The target is a transcription factor zinc-finger domain-containing protein from Pseudomonadota.

Target sequence: MICCGCNTGTLMPVRLDQGTGPAGYQCNACSGPLLSLAPYLDWAKAQASTSSSTTPSSSSEPFEGDAKDSKRALSCPKCSRLMLRFNVLADKAHGLDFCFHCEEVWLDAGEWQYLKARDLHTRITTVSTDPYQRRLREQAARDAAAQRFRGVVGEEGFDEVQRFADWLRQQPAREAILRYLSNEARAA

Starting minibinder sequence: QRFYEEEAKKEFKKLLKEYYEYTMPDPTEEDVEEAFKIVEKSFEDNPEEYEKYYEWFRRIFEN

Folding the sequences together gives this model.
Amino acid sequence: MICCGCNTGTLMPVRLDQGTGPAGYQCNACSGPLLSLAPYLDWAKAQASTSSSTTPSSSSEPFEGDAKDSKRALSCPKCSRLMLRFNVLADKAHGLDFCFHCEEVWLDAGEWQYLKARDLHTRITTVSTDPYQRRLREQAARDAAAQRFRGVVGEEGFDEVQRFADWLRQQPAREAILRYLSNEARAA
Amino acid sequence: QRFYEEEAKKEFKKLLKEYYEYTMPDPTEEDVEEAFKIVEKSFEDNPEEYEKYYEWFRRIFEN
């Protein structure tokens, strides 16, 4: 199969993660994996059965440097239908591309490790659900509102408000605090 | 058939554009055109595919 991501490599059978991950394919040129949902789901179910109560192998480092979208509109390498993108997070930087007909999922190079860093690698079908994507859109709307607000108060003002918001979220009386502040602002 | 070639193309490109605004950072007209090239062939061979994609996009925007 010709790679759908770069259109130059060949998708070679592999098992991801040095043999500990799901069976699938990987491009020999761009390294992007293609996962078939059935063997992936079998692998994911086995992961839940073998999970220990503690897996604190914590690389707290965000993995963003190696994950890349190599091609944005993709055709399924098996059936040529347009693959549909589902965002992983609200920033839209990384997405999973699904073929509904063949039940295949494309990831760009590095995106498997990106998912693992966020504990999403066993739940990629959750990413494709309407409730998940709706939560992402709501988060994006909140982020856009925050950016507009940052423009109103400036960088230092935004930082001040964010520090206060962090403190406020921990307050049991946060609604009373907000009401008090609102009244004080009008009285001034 | 000719109705589907003209108005259906325009409508579907609009849906793709709106879809990519939700799913891609900084989507371009080239992104929409590439996606449309992919589906154009599929719709000629399997016209029911248009309705599947249309309903899927519609559901995203209504919720």
């Amino acid at each position: 199969m010709i790679c759908c991501g770069c259109n130059t490599g060949t998708l070679m059978p592999v098992r991801l993660d040095q043999g500990t991950g799901p069976a699938g394919y990987q491009c020999n040129a761009c390294s992007g994996p293609l996962l078939s949902l059935a063997p992936y789901l079998d692998w994911a179910k086995a992961q839940a059965s073998t999970s220990s109560s503690t897996t604190p192998s914590s690389s707290s480092e965000p993995f963003e440097g190696d994950a890349k979208d190599s091609k944005r509109a993709l055709s399924c390498p098996k059936c040529s239908r347009l693959m549909l993108r589902f965002n992983v997070l609200a920033d839209k930087a990384h997405g999973l591309d699904f073929c509904f007909h063949c039940e295949e999922v494309w990831l760009d190079a590095g995106e498997w490790q990106y998912l693992k860093a966020r504990d999403l690698h066993t739940r990629i079908t959750t990413v494709s659900t309407d409730p998940y994507q709706r939560r992402l859109r709501e988060q994006a709307a909140r982020d856009a509102a925050a950016q507009r607000f940052r423009g109103v108060v400036g960088e230092e003002g935004f930082d001040e408000v964010q520090r206060f918001a962090d403190w406020l979220r921990q307050q049991p009386a946060r609604e009373a605090i907000l009401r008090y502040l609102s009244n004080e602002a009008r009285a001034a | 058939q000719r109705f589907y070639e003209e108005e259906a193309k325009k409508e579907f490109k609009k849906l793709l554009k709106e879809y990519y605004e939700y799913t891609m950072p900084d989507p371009t007209e080239e992104d929409v055109e590439e996606a449309f090239k992919i589906v154009e062939k599929s719709f000629e061979d399997n016209p029911e595919e248009y309705e599947k994609y249309y309903e899927w996009f519609r559901r995203i925007f209504e919720n």

All structures and effects on binding here are computed, from a model's assessment of each interface, and none is measured.

Round 1 mutates the binder with P25→W, in the loop after helix 1, and A35→W, in helix 2. The model finds the result far less likely to bind. Originally, P25 rests against target K92 and hydrogen-bonds through its backbone to target R72, while A35 meets target L82. Tryptophan may be too bulky at either site, but the mutant cannot be placed reliably enough to tell. The starting design remains the incumbent, the best so far.

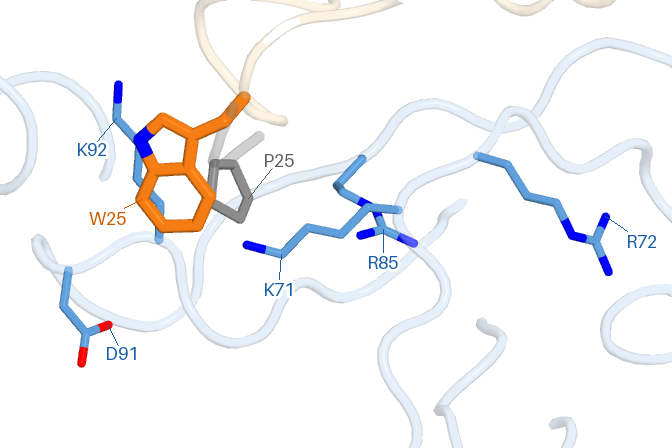
P25→W near target R72 and K92, with the old side chain in gray, the new one in orange and target residues in blue. In every panel, a dashed line is a polar contact in that particular model; some don't hold up in repeat predictions, and the text doesn't count them.

Round 2 combines Y19→L and E21→M in helix 1, M24→S in the following loop and N63→L at the C-terminus. Binding becomes far less likely, by the model, and no trustworthy complex emerges. The incumbent's Y19 lies against target L84 and hydrogen-bonds to the backbone of target R85, a bond that leucine's side chain cannot make. Serine also offers target R72 less surface than M24 does. Either loss could contribute.

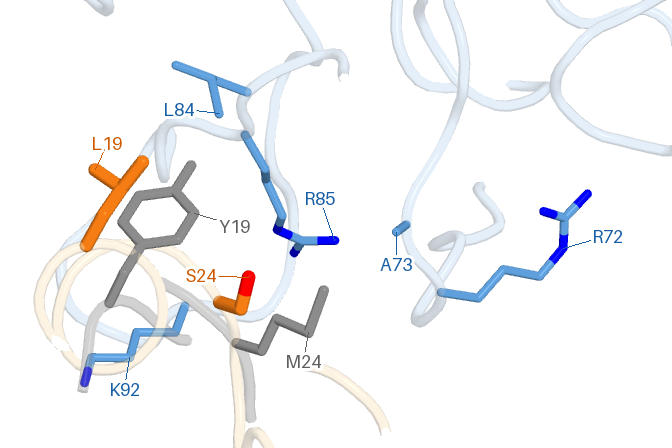
Y19→L and M24→S beside target R72, L84 and R85.

Round 3 tries L16→H in helix 1, A35→L in helix 2, and R59→N and I60→T in helix 3. The predicted chance of binding falls steeply, with no dependable placement. Binder L16 and I60 only graze the target, so likelier causes are crowding of target L82 by L35, or the loss of R59's salt bridge to target D130.

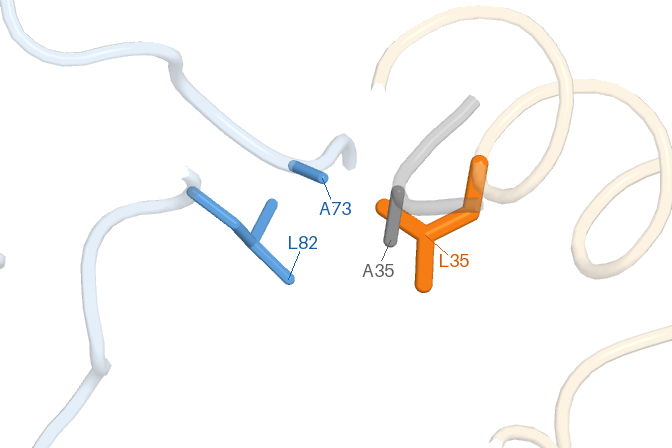
A35→L next to target A73 and L82.

Round 4 brings Y22→E and T23→Q at the end of helix 1, E49→Q in helix 3, and N63→E. By the model, this design is less likely to bind. Binder Q23 adds hydrogen bonds, reaching target N87 and Q133, but Q49 trades a salt bridge to target R81 for a hydrogen bond. Binder M24 and D31 also lose their contact and salt bridge, respectively, with target R72. The new bonds apparently do not make up for these losses.

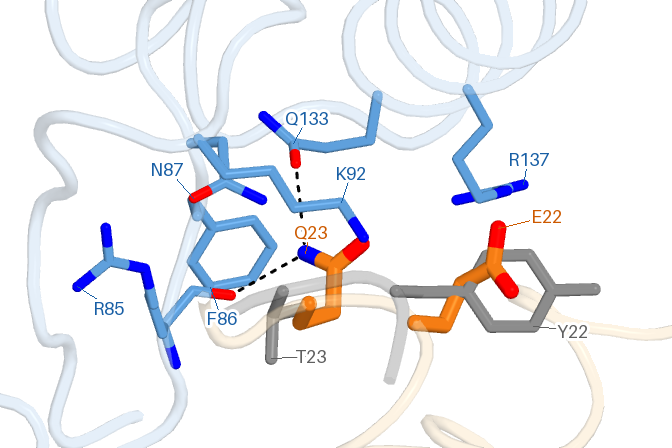
T23→Q and Y22→E among target R85, N87, K92, Q133 and R137.

Round 5 pairs M24→F with S42→E in helix 2. The model sees about the same likelihood of binding, so the incumbent stays. Binder F24 keeps methionine's contact with target R72 and adds target R85, while E42 forms a salt bridge with target R81. However, binder I38 slips off target L74 and S75, and the gains and losses may cancel.

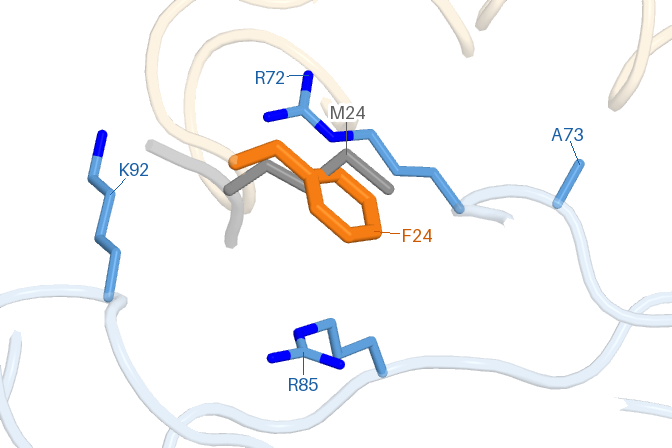
M24→F near target R72 and R85.

Round 6 makes T23→V and N63→Q. The design is more likely to bind, by the model, and becomes the incumbent. Valine resembles threonine in shape but lacks its hydroxyl. It keeps the contact and backbone hydrogen bond with target R85 and adds a backbone bond to target N87. Where N63 only brushed the target, the longer Q63 hydrogen-bonds to target D130 and R134 and leans on R137. Either mutation could account for the gain.

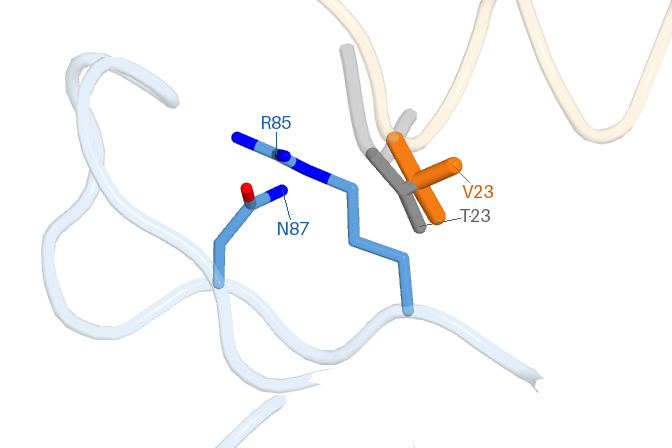
T23→V alongside target R85 and N87.

Round 7 tests Y20→N in helix 1 and V39→A in helix 2. Predicted binding becomes less likely. Binder N20 gives up tyrosine's contact with target A73. A39 still reaches target L82, though with a smaller side chain, and binder Y19 leaves target L84. A thinner hydrophobic interface is a plausible explanation.

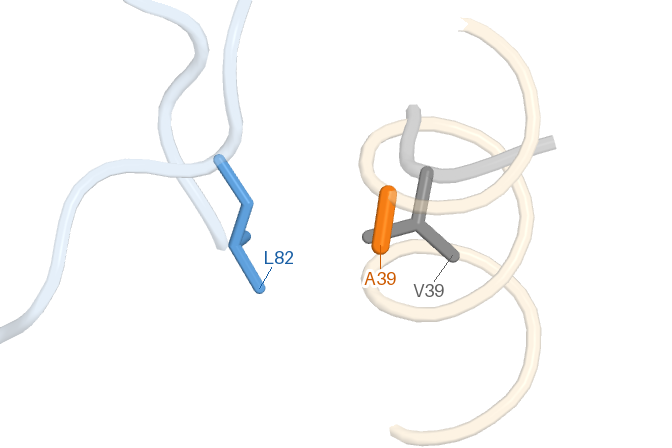
V39→A facing target L82.

Round 8 introduces V23→W and R59→Y, and the model rates binding far less likely. Binder W23 touches target N87 and Q133 but loses valine's backbone bonds to target R85 and N87, suggesting that the large ring pushes the main chain off the target strand. Y59 still meets target D130, but without a charge it cannot keep the salt bridge.

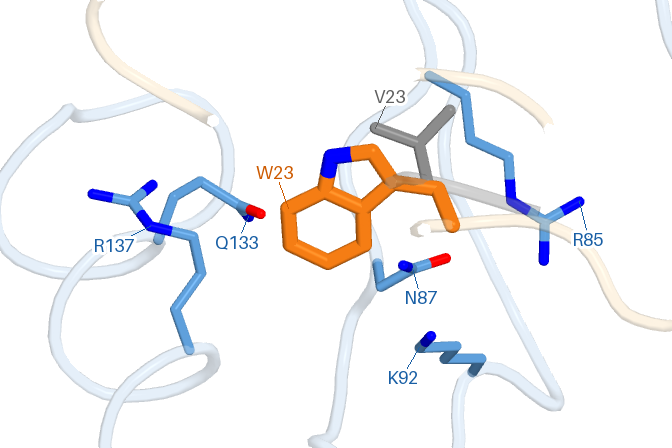
V23→W with target R85, N87 and Q133.

Round 9 combines Y22→R, V39→Y, F57→Y in helix 3, and I60→L. The modelled odds of binding drop sharply, and the binder finds no convincing position. R22 puts a positive charge where tyrosine engaged target K92 and R137, both positive themselves. The new tyrosines bring extra size and hydroxyls to hydrophobic contacts with target L82 and L84. Any of these could be costly.

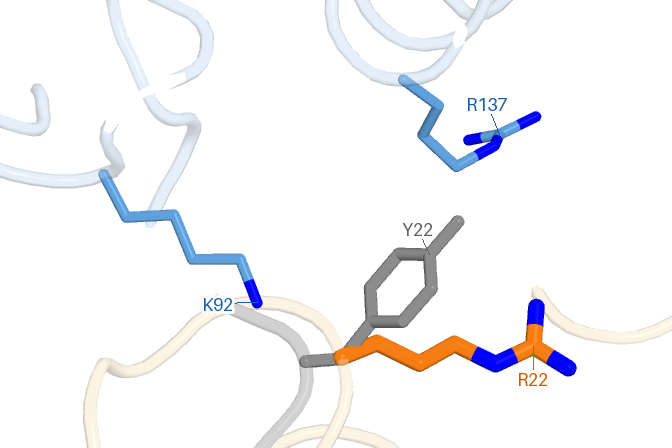
Y22→R near target K92 and R137.

Round 10 makes E21→W and, in the loop before helix 2, P27→Q. The model judges this less likely to bind. Binder Q27 gains a hydrogen bond to the backbone of target K71, but W21 makes no lasting contact, forfeiting E21's backbone bond to target K92. Binder V23 and P25 also lose backbone bonds to target R85 and R72, so the whole segment may sit less well.

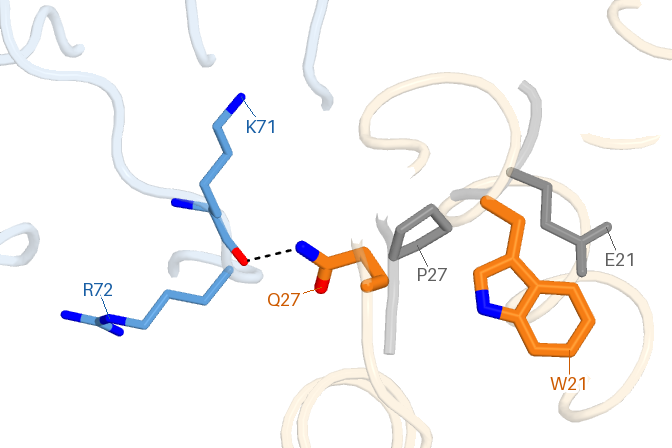
P27→Q and E21→W with target K71 and R72.

Round 11 applies Y19→D, P25→Y, P27→Q and V39→F. Binding is far less likely in the model's view, and the arrangement is too uncertain to read new contacts. Aspartate replaces the ring that covered target L84 with a charge. Aromatic rings also replace compact side chains beside target K92 and L82, recalling the bulk added in rounds 1 and 9.

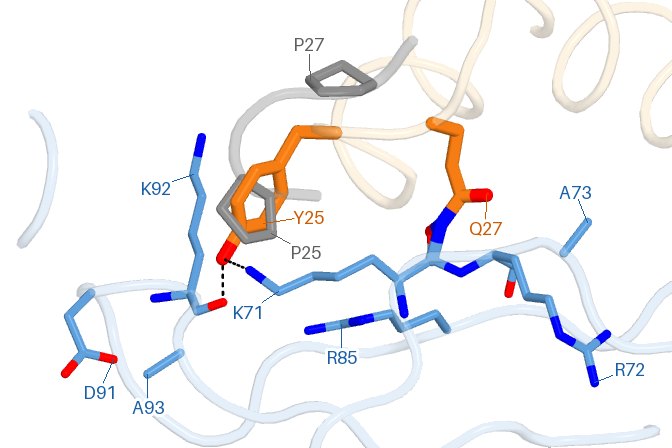
P25→Y and P27→Q near target K71, R72 and K92.

Round 12 pairs Y22→L with I38→R in helix 2. By the model, the design is far less likely to bind. L22 retains the backbone bond to target K92 and contact with target R137, though not the hydrogen bond to R137. I38 nestled against target A73, S75 and L82, whereas R38 bonds to the backbone of A73 and brings its positive charge near target R72. That arginine loses its bonds to binder P25, D26 and D31, which suggests repulsion and lost hydrophobic contact as the main problems.

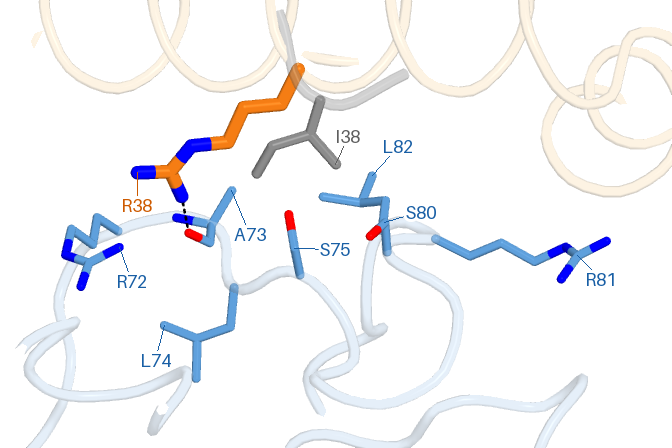
I38→R among target R72, A73, S75 and L82.

Round 13 tries K14→Q in helix 1, Y22→L, D31→M in helix 2, and I60→K. The predicted likelihood of binding is essentially unchanged, and the incumbent stands. Binder position 14 has no stable target contact either way, L22 only skims the target, and K60 reaches target F100. M31 exchanges the salt bridge to target R72 for contact with both K71 and R72. Neither that bridge nor Y22 appears indispensable.

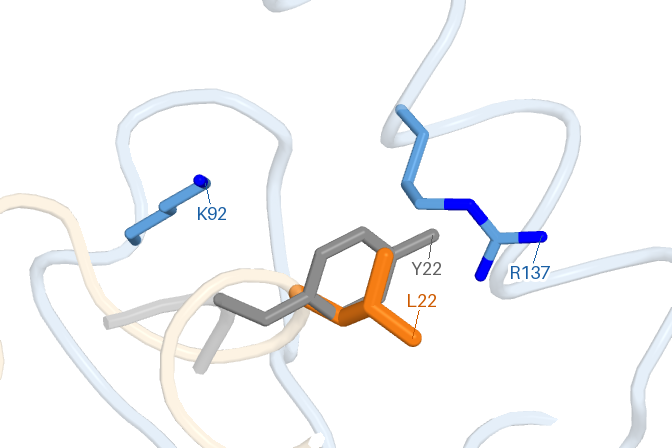
Y22→L beside target K92 and R137.

Round 14 brings E21→F, M24→Y, D31→S and, in helix 3, Y53→I. The model makes this far less likely to bind. Binder F21 and S31 hardly reach the target, and Y24 shifts from target R72 to K71 and R85. I53 loses everything tyrosine supplied: contact with target L82 and L84, and a hydrogen bond to the backbone of L82. That loss is a strong suspect, though it is not tested alone.

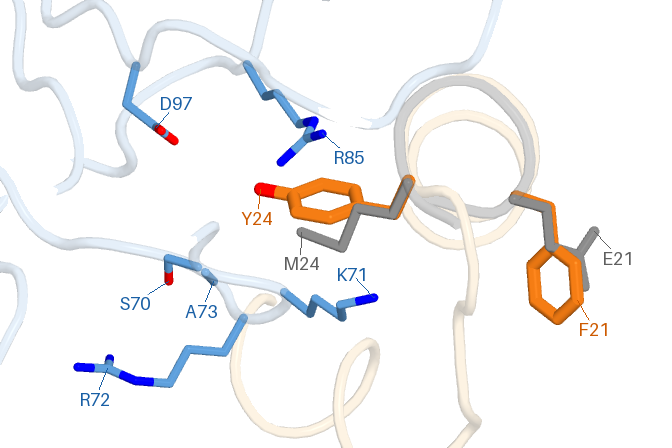
M24→Y and E21→F with target K71, R72 and R85.

Round 15 combines Y22→L, M24→F, D31→V and E49→D. Binding is more likely, by the model, and this becomes the incumbent. F24 spreads from target R72 onto K71 and R85, while V31 swaps the R72 salt bridge for contact with R72 and target A73. Long lysine and arginine side chains offer surfaces that can suit such nonpolar partners. D49 preserves the salt bridge to target R81, which binder N46 now hydrogen-bonds to as well, and L22 stays against target R137. Both F24 and L22 have appeared before without a gain, so no single mutation can take the credit.

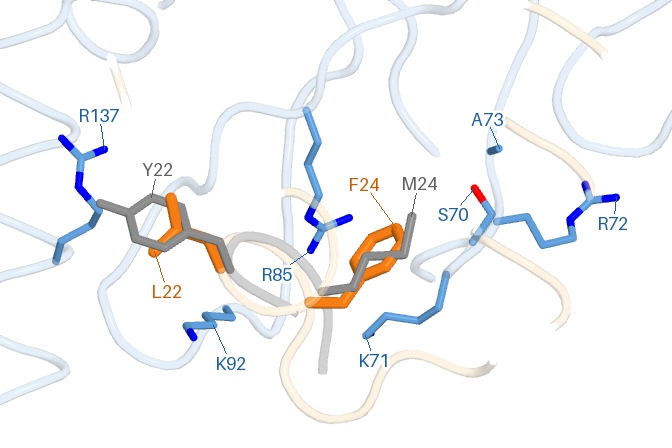
M24→F and Y22→L among target K71, R72, R85, K92 and R137.

Round 16 makes L22→Y, P25→F, V39→L and I60→T. The model considers the result less likely to bind. Y22 adds a hydrogen bond to the backbone of target Q133, L39 still meets target L82, and T60 remains peripheral. F25, however, loses proline's contact with target K71 and only grazes K92. Together with the tryptophan and tyrosine variants, this suggests that the loop is better served by proline.

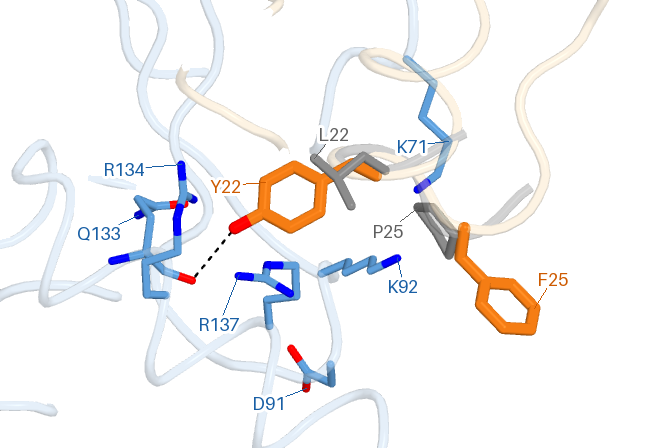
L22→Y and P25→F near target K71, K92, Q133 and R137.

The best design overall comes from round 15 and carries Y22→L, T23→V, M24→F, D31→V, E49→D and N63→Q. The model places it confidently and finds it far more likely to bind than the starting design.

Final sequence: QRFYEEEAKKEFKKLLKEYYELVFPDPTEEVVEEAFKIVEKSFEDNPEDYEKYYEWFRRIFEQ

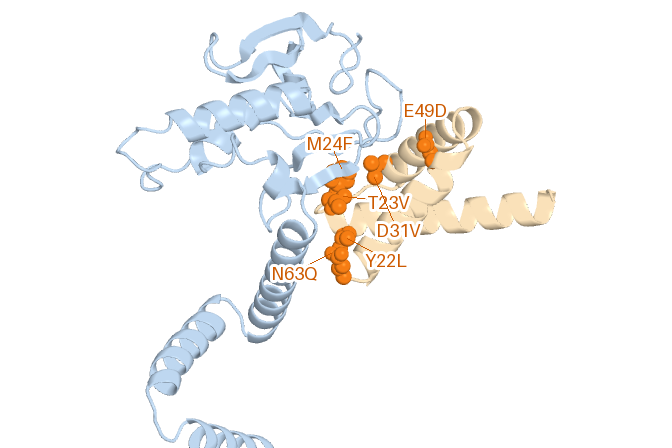
The final complex, with the target in pale blue, the binder in pale orange and side chains that differ from the start as orange spheres.

For this target, the predictions favor hydrophobic cover over the L82, L84 and F86 patch. The binder supplies it with small A35, branched I38 and V39, and aromatic Y19, Y53, W56 and F57, with both tyrosines also hydrogen-bonding to the target backbone. A compact side chain at binder position 23 seems to allow backbone bonds to target R85 and N87. Nearby, binder L22, F24, P25 and V31 lie along the target's lysines and arginines. Around the edge, the predictions favor an acid at binder position 49 for target R81, arginine at 59 for target D130, and glutamine at 63 near target R137.

They disfavor designs with added bulk at binder positions 23, 25, 35 or 39, positive charge at 22 or 38, or loss of the tyrosines at 19 and 53. Because every round changes several residues together, each of these preferences is an inference.